# Fitting a minibinder to a DsbC/G N-terminal domain

A methionine on one of the target's strands offers a nonpolar foothold in a site that also includes hydrophobic loop residues and a patch of polar side chains. The target is a bacterial protein containing a disulphide bond isomerase DsbC/G N-terminal domain, and the binder has 80 residues. All structures and binding outcomes here are computed, not measured.

Target sequence: MTKKYLAMLVFVLLAGCSSAPSKEQVKESMKKLIPVDFQVVDVRAVSQVPGLVEVVIKAGNQPMVIYMDKKAKYVLSGSLMEVDTKKNLTRETVTKYQTK

Starting binder: SEAEAIGEFLYNLALNFAQNYNLQNFDDDDDDDDDVSDEELIREILSSPPGSPAATAAFLRLRRRQRRKYKRKLRKALSQ

Computed backbone of the complex, before any changes:
């Protein structure tokens, strides 16, 4: 009967949630590259770009955005633009975390 | 070299900040002394103990300097 496959389907859906590294993983990786005191404020998967992770760090109480892979092994500094709308998604994130 | 690669990454990080910071919320960028170059600031960051106040302060100065330069460049480009 199909009851076994329904239970497997539900389990698969629940197991597919993790797509970003932890703040601790990001901190440990970035400490290897930059000799600057910083805090990892947010880490989230970029839903529009599978495998891309957006990271917000703060140094001197100002936000900066970087991009990493899911394992926090590689880092990219740049701006993420949405081509059709010409939106700067990186700037939107920076603005969200600016406190003044 | 490793130091050169890290310095380039720090420079690009500061530049990226300048490009994405909301300009409307900031109007006090012009009080810095211009007798220190980007290269001197990068050398100070890399020669200081990692995570030290000195390394952090030098990076913050580099970041402010990049933002001031970017604002001038953007103003010039938009005035044409």
């Amino acid at each position: 009967m199909t009851k076994k496959y329904l239970a497997m389907l539900v389990f698969v859906l629940l197991a597919g949630c993790s797509s970003a590294p932890s703040k601790e993983q990001v901190k440990e990786s970035m400490k290897k590259l930059i000799p600057v005191d910083f805090q990892v404020v947010d880490v989230r998967a970029v839903s529009q770009v599978p495998g891309l992770v957006e990271v917000v760090i703060k140094a001197g109480n100002q936000p900066m955005v970087i991009y990493m892979d899911k394992k926090a092994k590689y880092v990219l500094s740049g701006s993420l633009m949405e081509v059709d709308t010409k939106k700067n998604l990186t700037r939107e994130t920076v603005t969200k975390y600016q406190t003044k | 070299s490793e130091a050169e690669a890290i310095g380039e990454f720090l420079y690009n990080l500061a530049l990226n900040f300048a490009q994405n910071y909301n300009l409307q919320n900031f109007d006090d960028d012009d009080d810095d002394d211009d007798d220190v170059s980007d290269e001197e600031l990068i050398r100070e960051i890399l020669s200081s103990p990692p995570g030290s106040p000195a390394a952090t302060a030098a990076f913050l100065r580099l970041r402010r300097r990049q933002r001031r330069k970017y604002k001038r460049k953007l103003r010039k480009a938009l005035s044409q």

Each variant is made from the working design, the best so far, and compared with it.

## The first helix, its adjoining loop and the third helix

Problem: Could Leu10→Arg, Tyr21→His and Leu60→Met together give the binder a tighter hold?

Solution: No, the predicted hold is far looser. Originally, binder Leu10 rests on target Ile34, Tyr21 hydrogen-bonds to target Gln62, and Leu60 covers target Ala59 and Gly60. The variant cannot be placed reliably, and no single swap can be blamed.

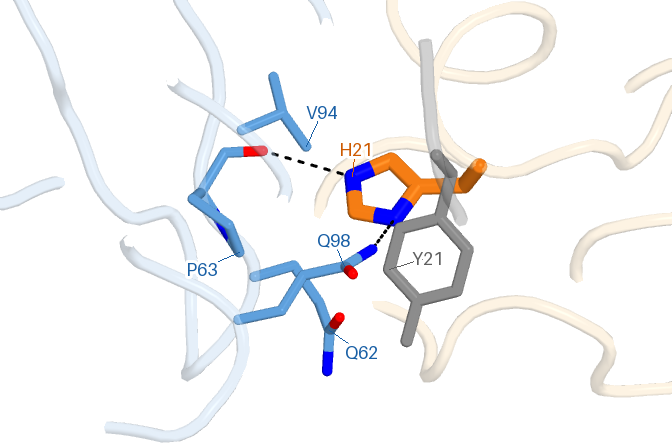
Tyr21→His beside target Gln62, Pro63, Val94 and Gln98, with the old side chain gray, the new one orange and target residues blue. The close-ups each come from a single predicted structure, whose polar contacts are dashed; a bond that most other predictions lack is treated as absent in the text.

Problem: Compared with the working design, does Asn20→Glu improve binding?

Solution: No, predicted binding declines sharply. Asn20, on the binder's first helix, hydrogen-bonds to target Ser79 and Asn88. With glutamate, no convincing complex emerges, perhaps because it is longer, charged and unable to donate a hydrogen bond.

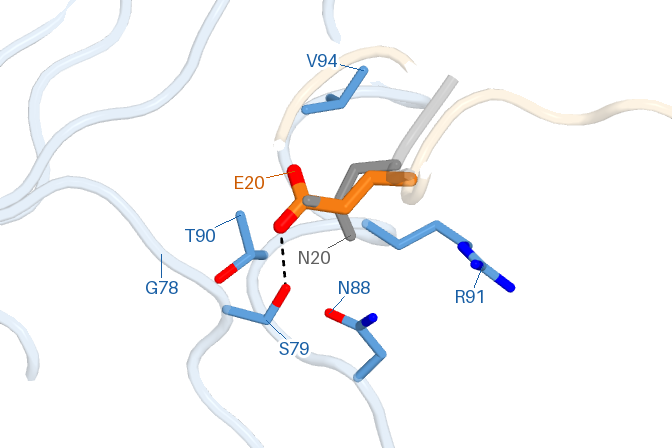
Asn20→Glu among target Ser79, Asn88, Thr90 and Arg91.

Problem: Does Arg63→Met weaken binding?

Solution: No, it strengthens predicted binding and is carried forward. On the binder's third helix, arginine bonds to the backbone of target Ala59 and leans on target Gln62. Methionine gives up that bond but lies against target Gln62 and Met64, suggesting that a nonpolar chain suits this surface.

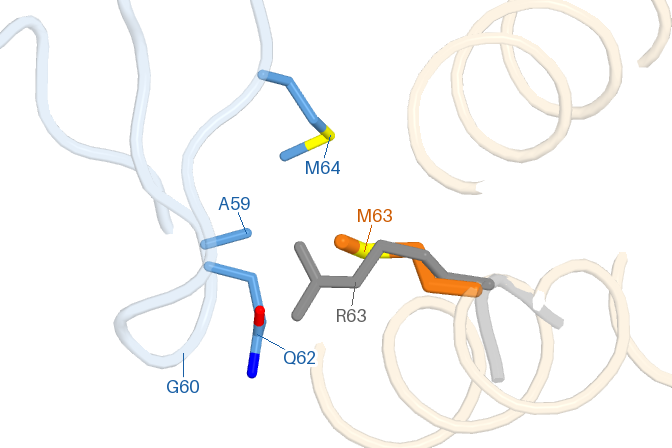
Arg63→Met beside target Ala59, Gln62 and Met64.

Problem: Could Asn22→His tighten the hold?

Solution: No, the modelled hold is looser. In the binder's loop, Asn22 uses its backbone to hydrogen-bond to target Gln98. Histidine only grazes target Arg91 and Gln98, so its ring may shift the loop.

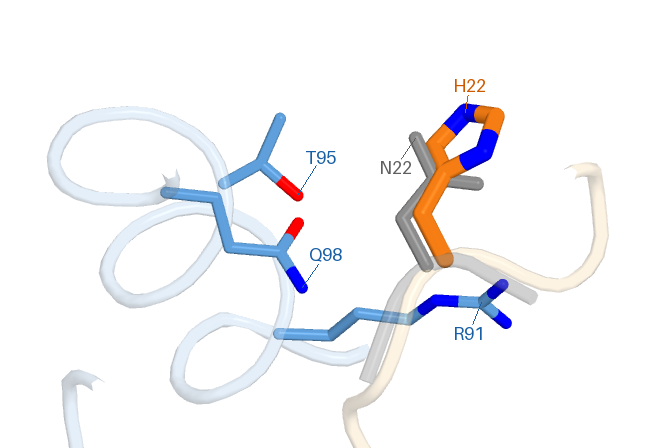
Asn22→His near target Arg91, Thr95 and Gln98.

## The hydrophobic patch and its rim

Problem: Does the Phe59→Arg variant bind better than the working design?

Solution: No, predicted binding falls steeply. Phe59, on the binder's third helix, nestles against target Val36, Ala59 and Met64. Arginine leaves no dependable binding arrangement, probably because burying a charge among nonpolar groups is costly.

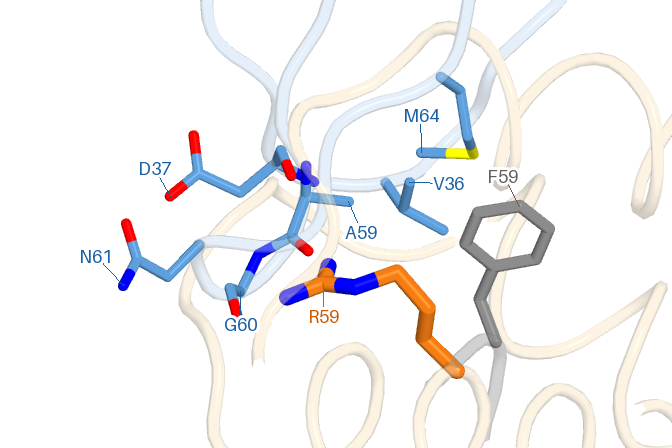
Phe59→Arg, laid onto the earlier design's pose, beside target Val36, Ala59 and Met64.

Problem: Does Phe9→Leu weaken binding?

Solution: Yes, it is predicted to. From the binder's first helix, Phe9 spans target Met30, Leu33, Ile34 and Val75. Leucine keeps only Leu33, and binder Leu13 moves from target Met64 to Ile34. Reach seems to matter alongside hydrophobicity.

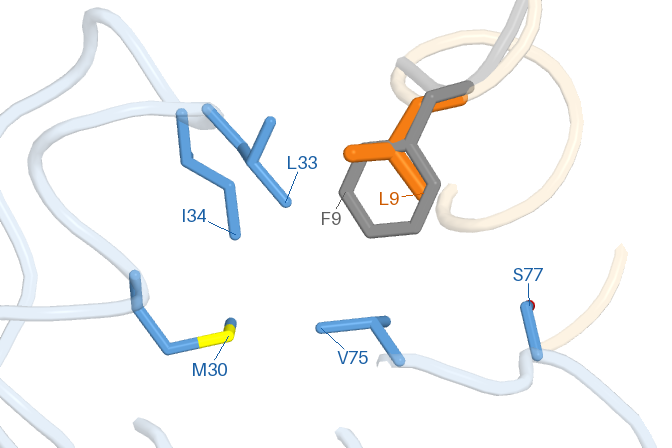
Phe9→Leu facing target Met30, Leu33, Ile34 and Val75.

Problem: Could Arg67→Gln give a firmer grip?

Solution: No, the computed grip is looser. Neither residue at this third-helix position touches the target steadily, so contacts do not explain the result.

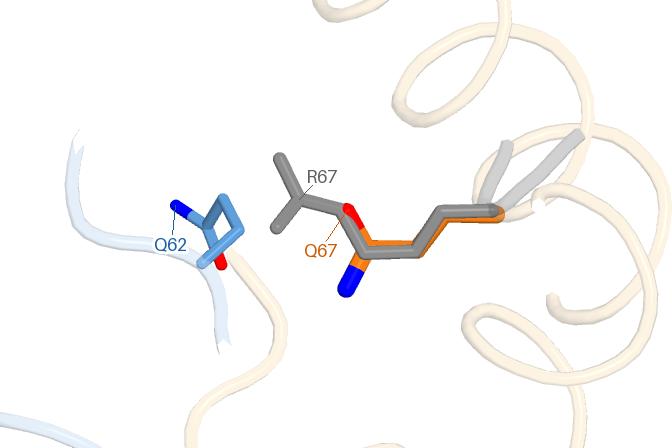
Arg67→Gln near target Gln62.

## The polar patch and the binder's second helix

Problem: Relative to the working design, does Asn20→Tyr improve binding?

Solution: No, modelled binding declines greatly. Tyrosine keeps the hydrogen bond to target Ser79 and lies along target Thr90, Arg91 and Val94, but loses the bond to target Asn88. Binder Asn16 also switches its bond from target Gly78 to Ser77. The ring probably disrupts a closely spaced polar network.

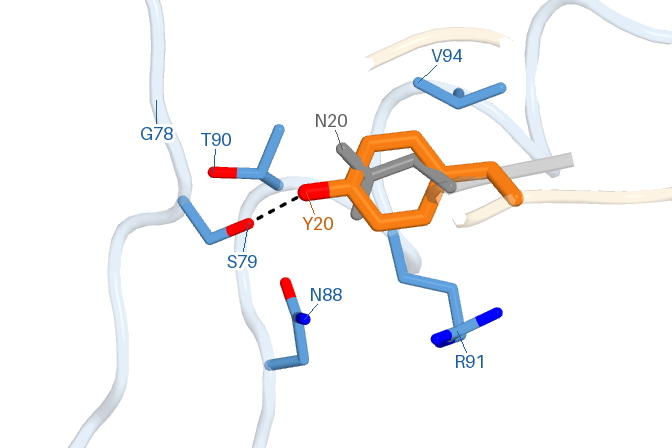
Asn20→Tyr among target Ser79, Asn88, Thr90, Arg91 and Val94.

Problem: Does Tyr21→Gln weaken binding?

Solution: No, predicted binding looks unaffected. This binder loop position trades packing against target Gln98 for a hydrogen bond to it, apparently an even exchange. The working design keeps tyrosine.

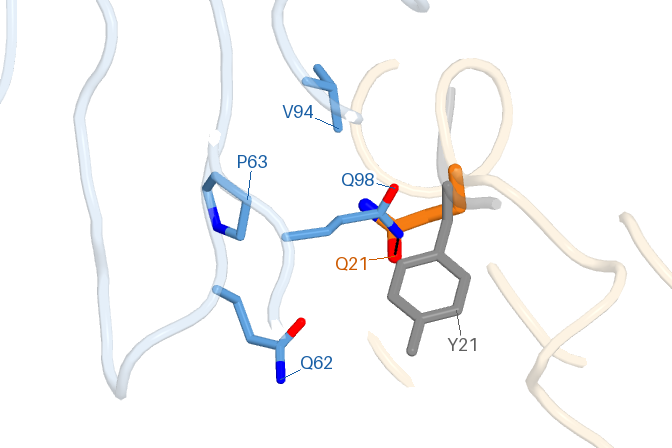
Tyr21→Gln near target Gln62, Pro63, Val94 and Gln98.

Problem: Could Arg43→Ala tighten the hold?

Solution: No, the predicted hold stays similar, and the swap is not kept. Neither side chain at this second-helix position has a lasting target contact, which fits the outcome.

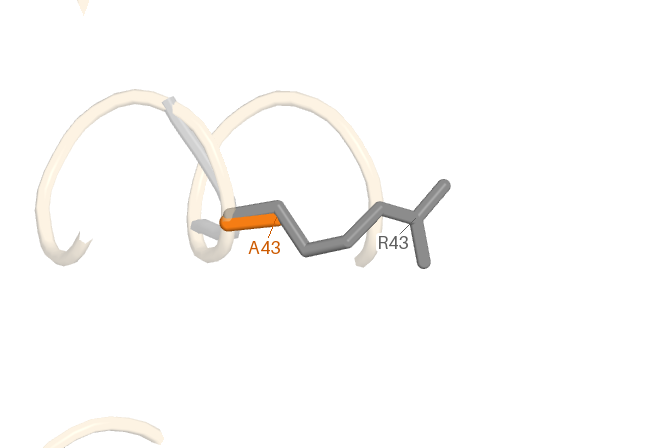
Arg43→Ala, with no target residue close enough to draw.

Problem: Does the Asn20→Gln variant improve on the working design?

Solution: No, computed binding is far weaker. Glutamine bonds to the backbone of target Val65 instead of to target Ser79 and Asn88, while binder Phe9 loses target Met30 and Ile34. Since the amide remains, the extra length is the likely problem.

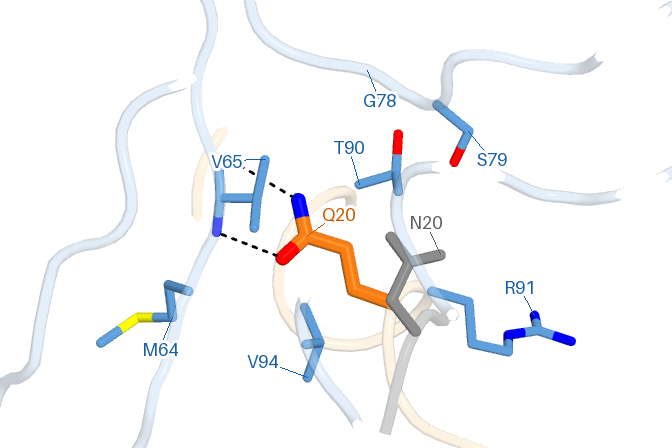
Asn20→Gln among target Val65, Ser79, Thr90 and Val94.

## The target's strand and the binder's loop

Problem: Does Phe17→Asn weaken binding?

Solution: No, it strengthens predicted binding and joins the working design. Phe17, on the binder's first helix, rests on target Gln62 and Met64. Asparagine retains Met64 and hydrogen-bonds to the backbone of target Pro63. Nearby, binder Asn16 moves its bonding from target Gly78 to Ser77, and binder Asn20 picks up the Gly78 backbone. A smaller polar residue may let this helix settle better.

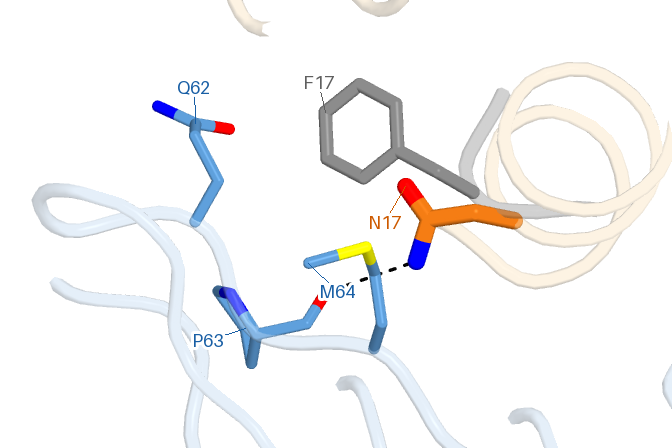
Phe17→Asn beside target Gln62, Pro63 and Met64.

Problem: Could Tyr21→Met, Asn22→Asp and Asp34→Glu together give a tighter hold?

Solution: Yes, the predicted hold is tighter, and all three loop swaps are kept. Methionine stays against target Gln98 but gives up tyrosine's bonds to target Gln62 and Pro63 and its contact with target Val94. Binder Asp22 preserves the backbone bond to target Gln98, while binder position 34 has no steady contact before or after. These contacts neither explain the gain nor single out a swap.

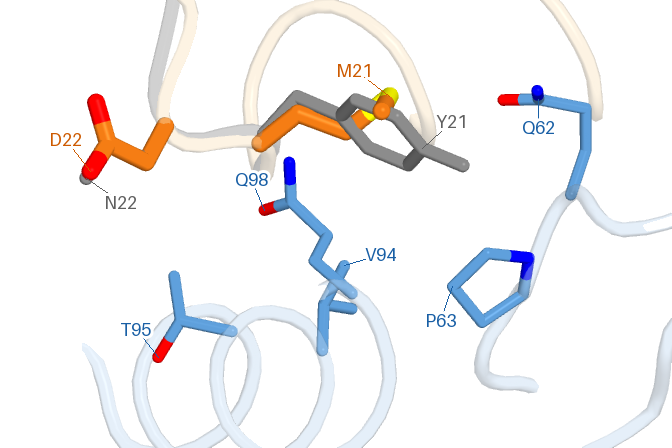
Tyr21→Met and Asn22→Asp near target Gln62, Pro63, Val94 and Gln98.

Problem: Against the working design, do Leu23→Pro, Asn25→Leu and Arg67→Gln improve binding?

Solution: No, predicted binding declines. In the binder's loop, position 23 still lacks steady contact, while Leu25 newly meets target Gln98. Binder Arg67 now hydrogen-bonds to target Gln62, as does its replacement. Binder Met21 gains target Val94, and binder Asn17 loses its bond to target Pro63. Proline might constrain the loop, but its effect is not isolated.

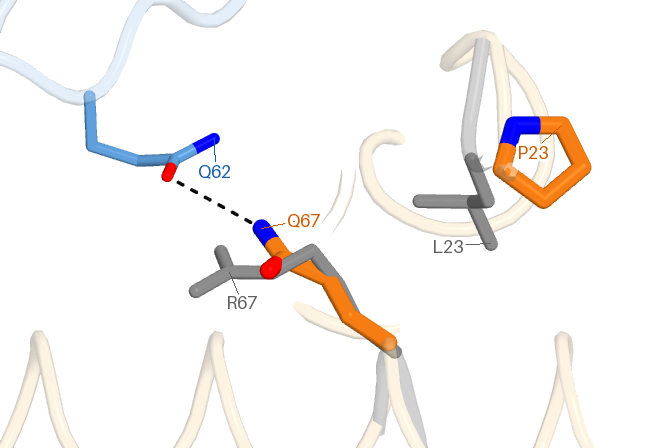
Arg67→Gln and Leu23→Pro with target Gln62.

Problem: Does Asn17→Trp weaken binding?

Solution: Yes, modelled binding weakens. Tryptophan keeps contact with target Met64 but bonds to target Gln62 instead of the Pro63 backbone, and binder Asn20 loses its bond to target Gly78. Like phenylalanine, it may be too bulky for the neighbouring polar contacts.

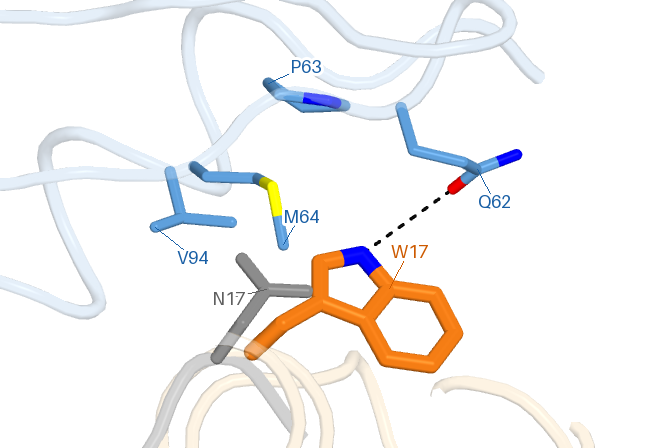
Asn17→Trp beside target Gln62, Pro63 and Met64.

Problem: Could Arg67→Gln alone tighten the present working design's hold?

Solution: No, the computed hold stays similar, and arginine remains. Either side chain bonds to target Gln62. Binder Asn17 loses its bond to target Pro63 at no evident cost, so that bond alone is unlikely to explain asparagine's advantage. The result also suggests that the earlier combined decline involves Leu23→Pro, Asn25→Leu or both.

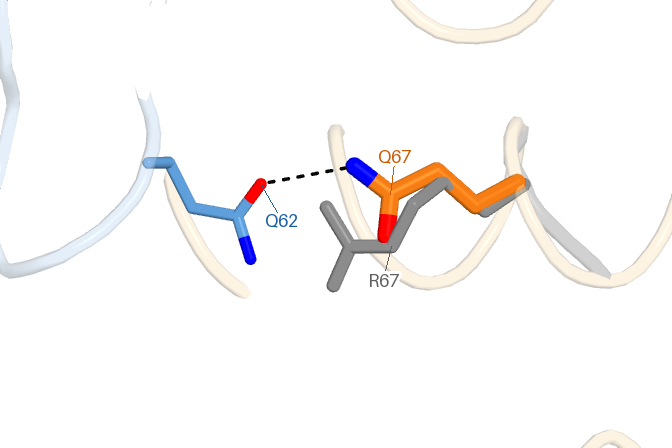
Arg67→Gln beside target Gln62.

## The whole interface

The best design carries Phe17→Asn, Tyr21→Met, Asn22→Asp, Asp34→Glu and Arg63→Met. It is predicted to bind far better than the starting binder, with a confidently modelled interface.

Final binder: SEAEAIGEFLYNLALNNAQNMDLQNFDDDDDDDEDVSDEELIREILSSPPGSPAATAAFLRLMRRQRRKYKRKLRKALSQ

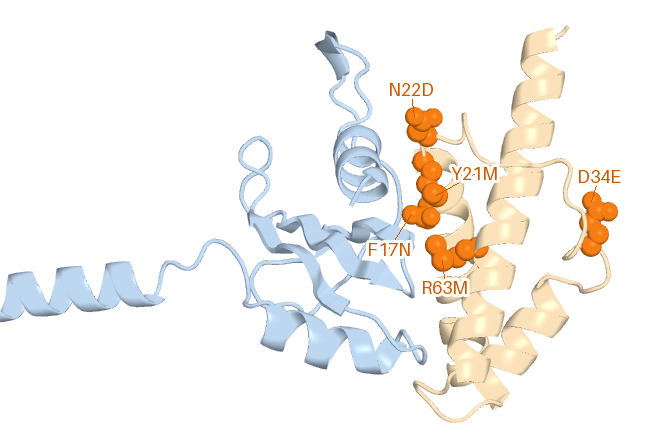
The final complex, with the target pale blue, the binder pale orange and side chains that differ from the start as orange spheres.

The predictions favor large nonpolar side chains over the target's hydrophobic patch: binder Phe9 against target Met30, Leu33, Ile34 and Val75, and binder Phe59 and Met63 around target Met64. They disfavor shrinking binder position 9 to leucine or placing arginine at 59 or 63.

At the polar patch, they favor short amides. Binder Asn20 reaches target Ser79 and Asn88, and glutamate, tyrosine and even glutamine fare far worse there. At binder position 17, asparagine is preferred to either aromatic residue tried.

In the binder's loop, position 21 accepts varied side chains that meet target Gln98. At position 22, the predictions favor keeping the backbone bond to that glutamine, as asparagine and aspartate do, and avoiding histidine.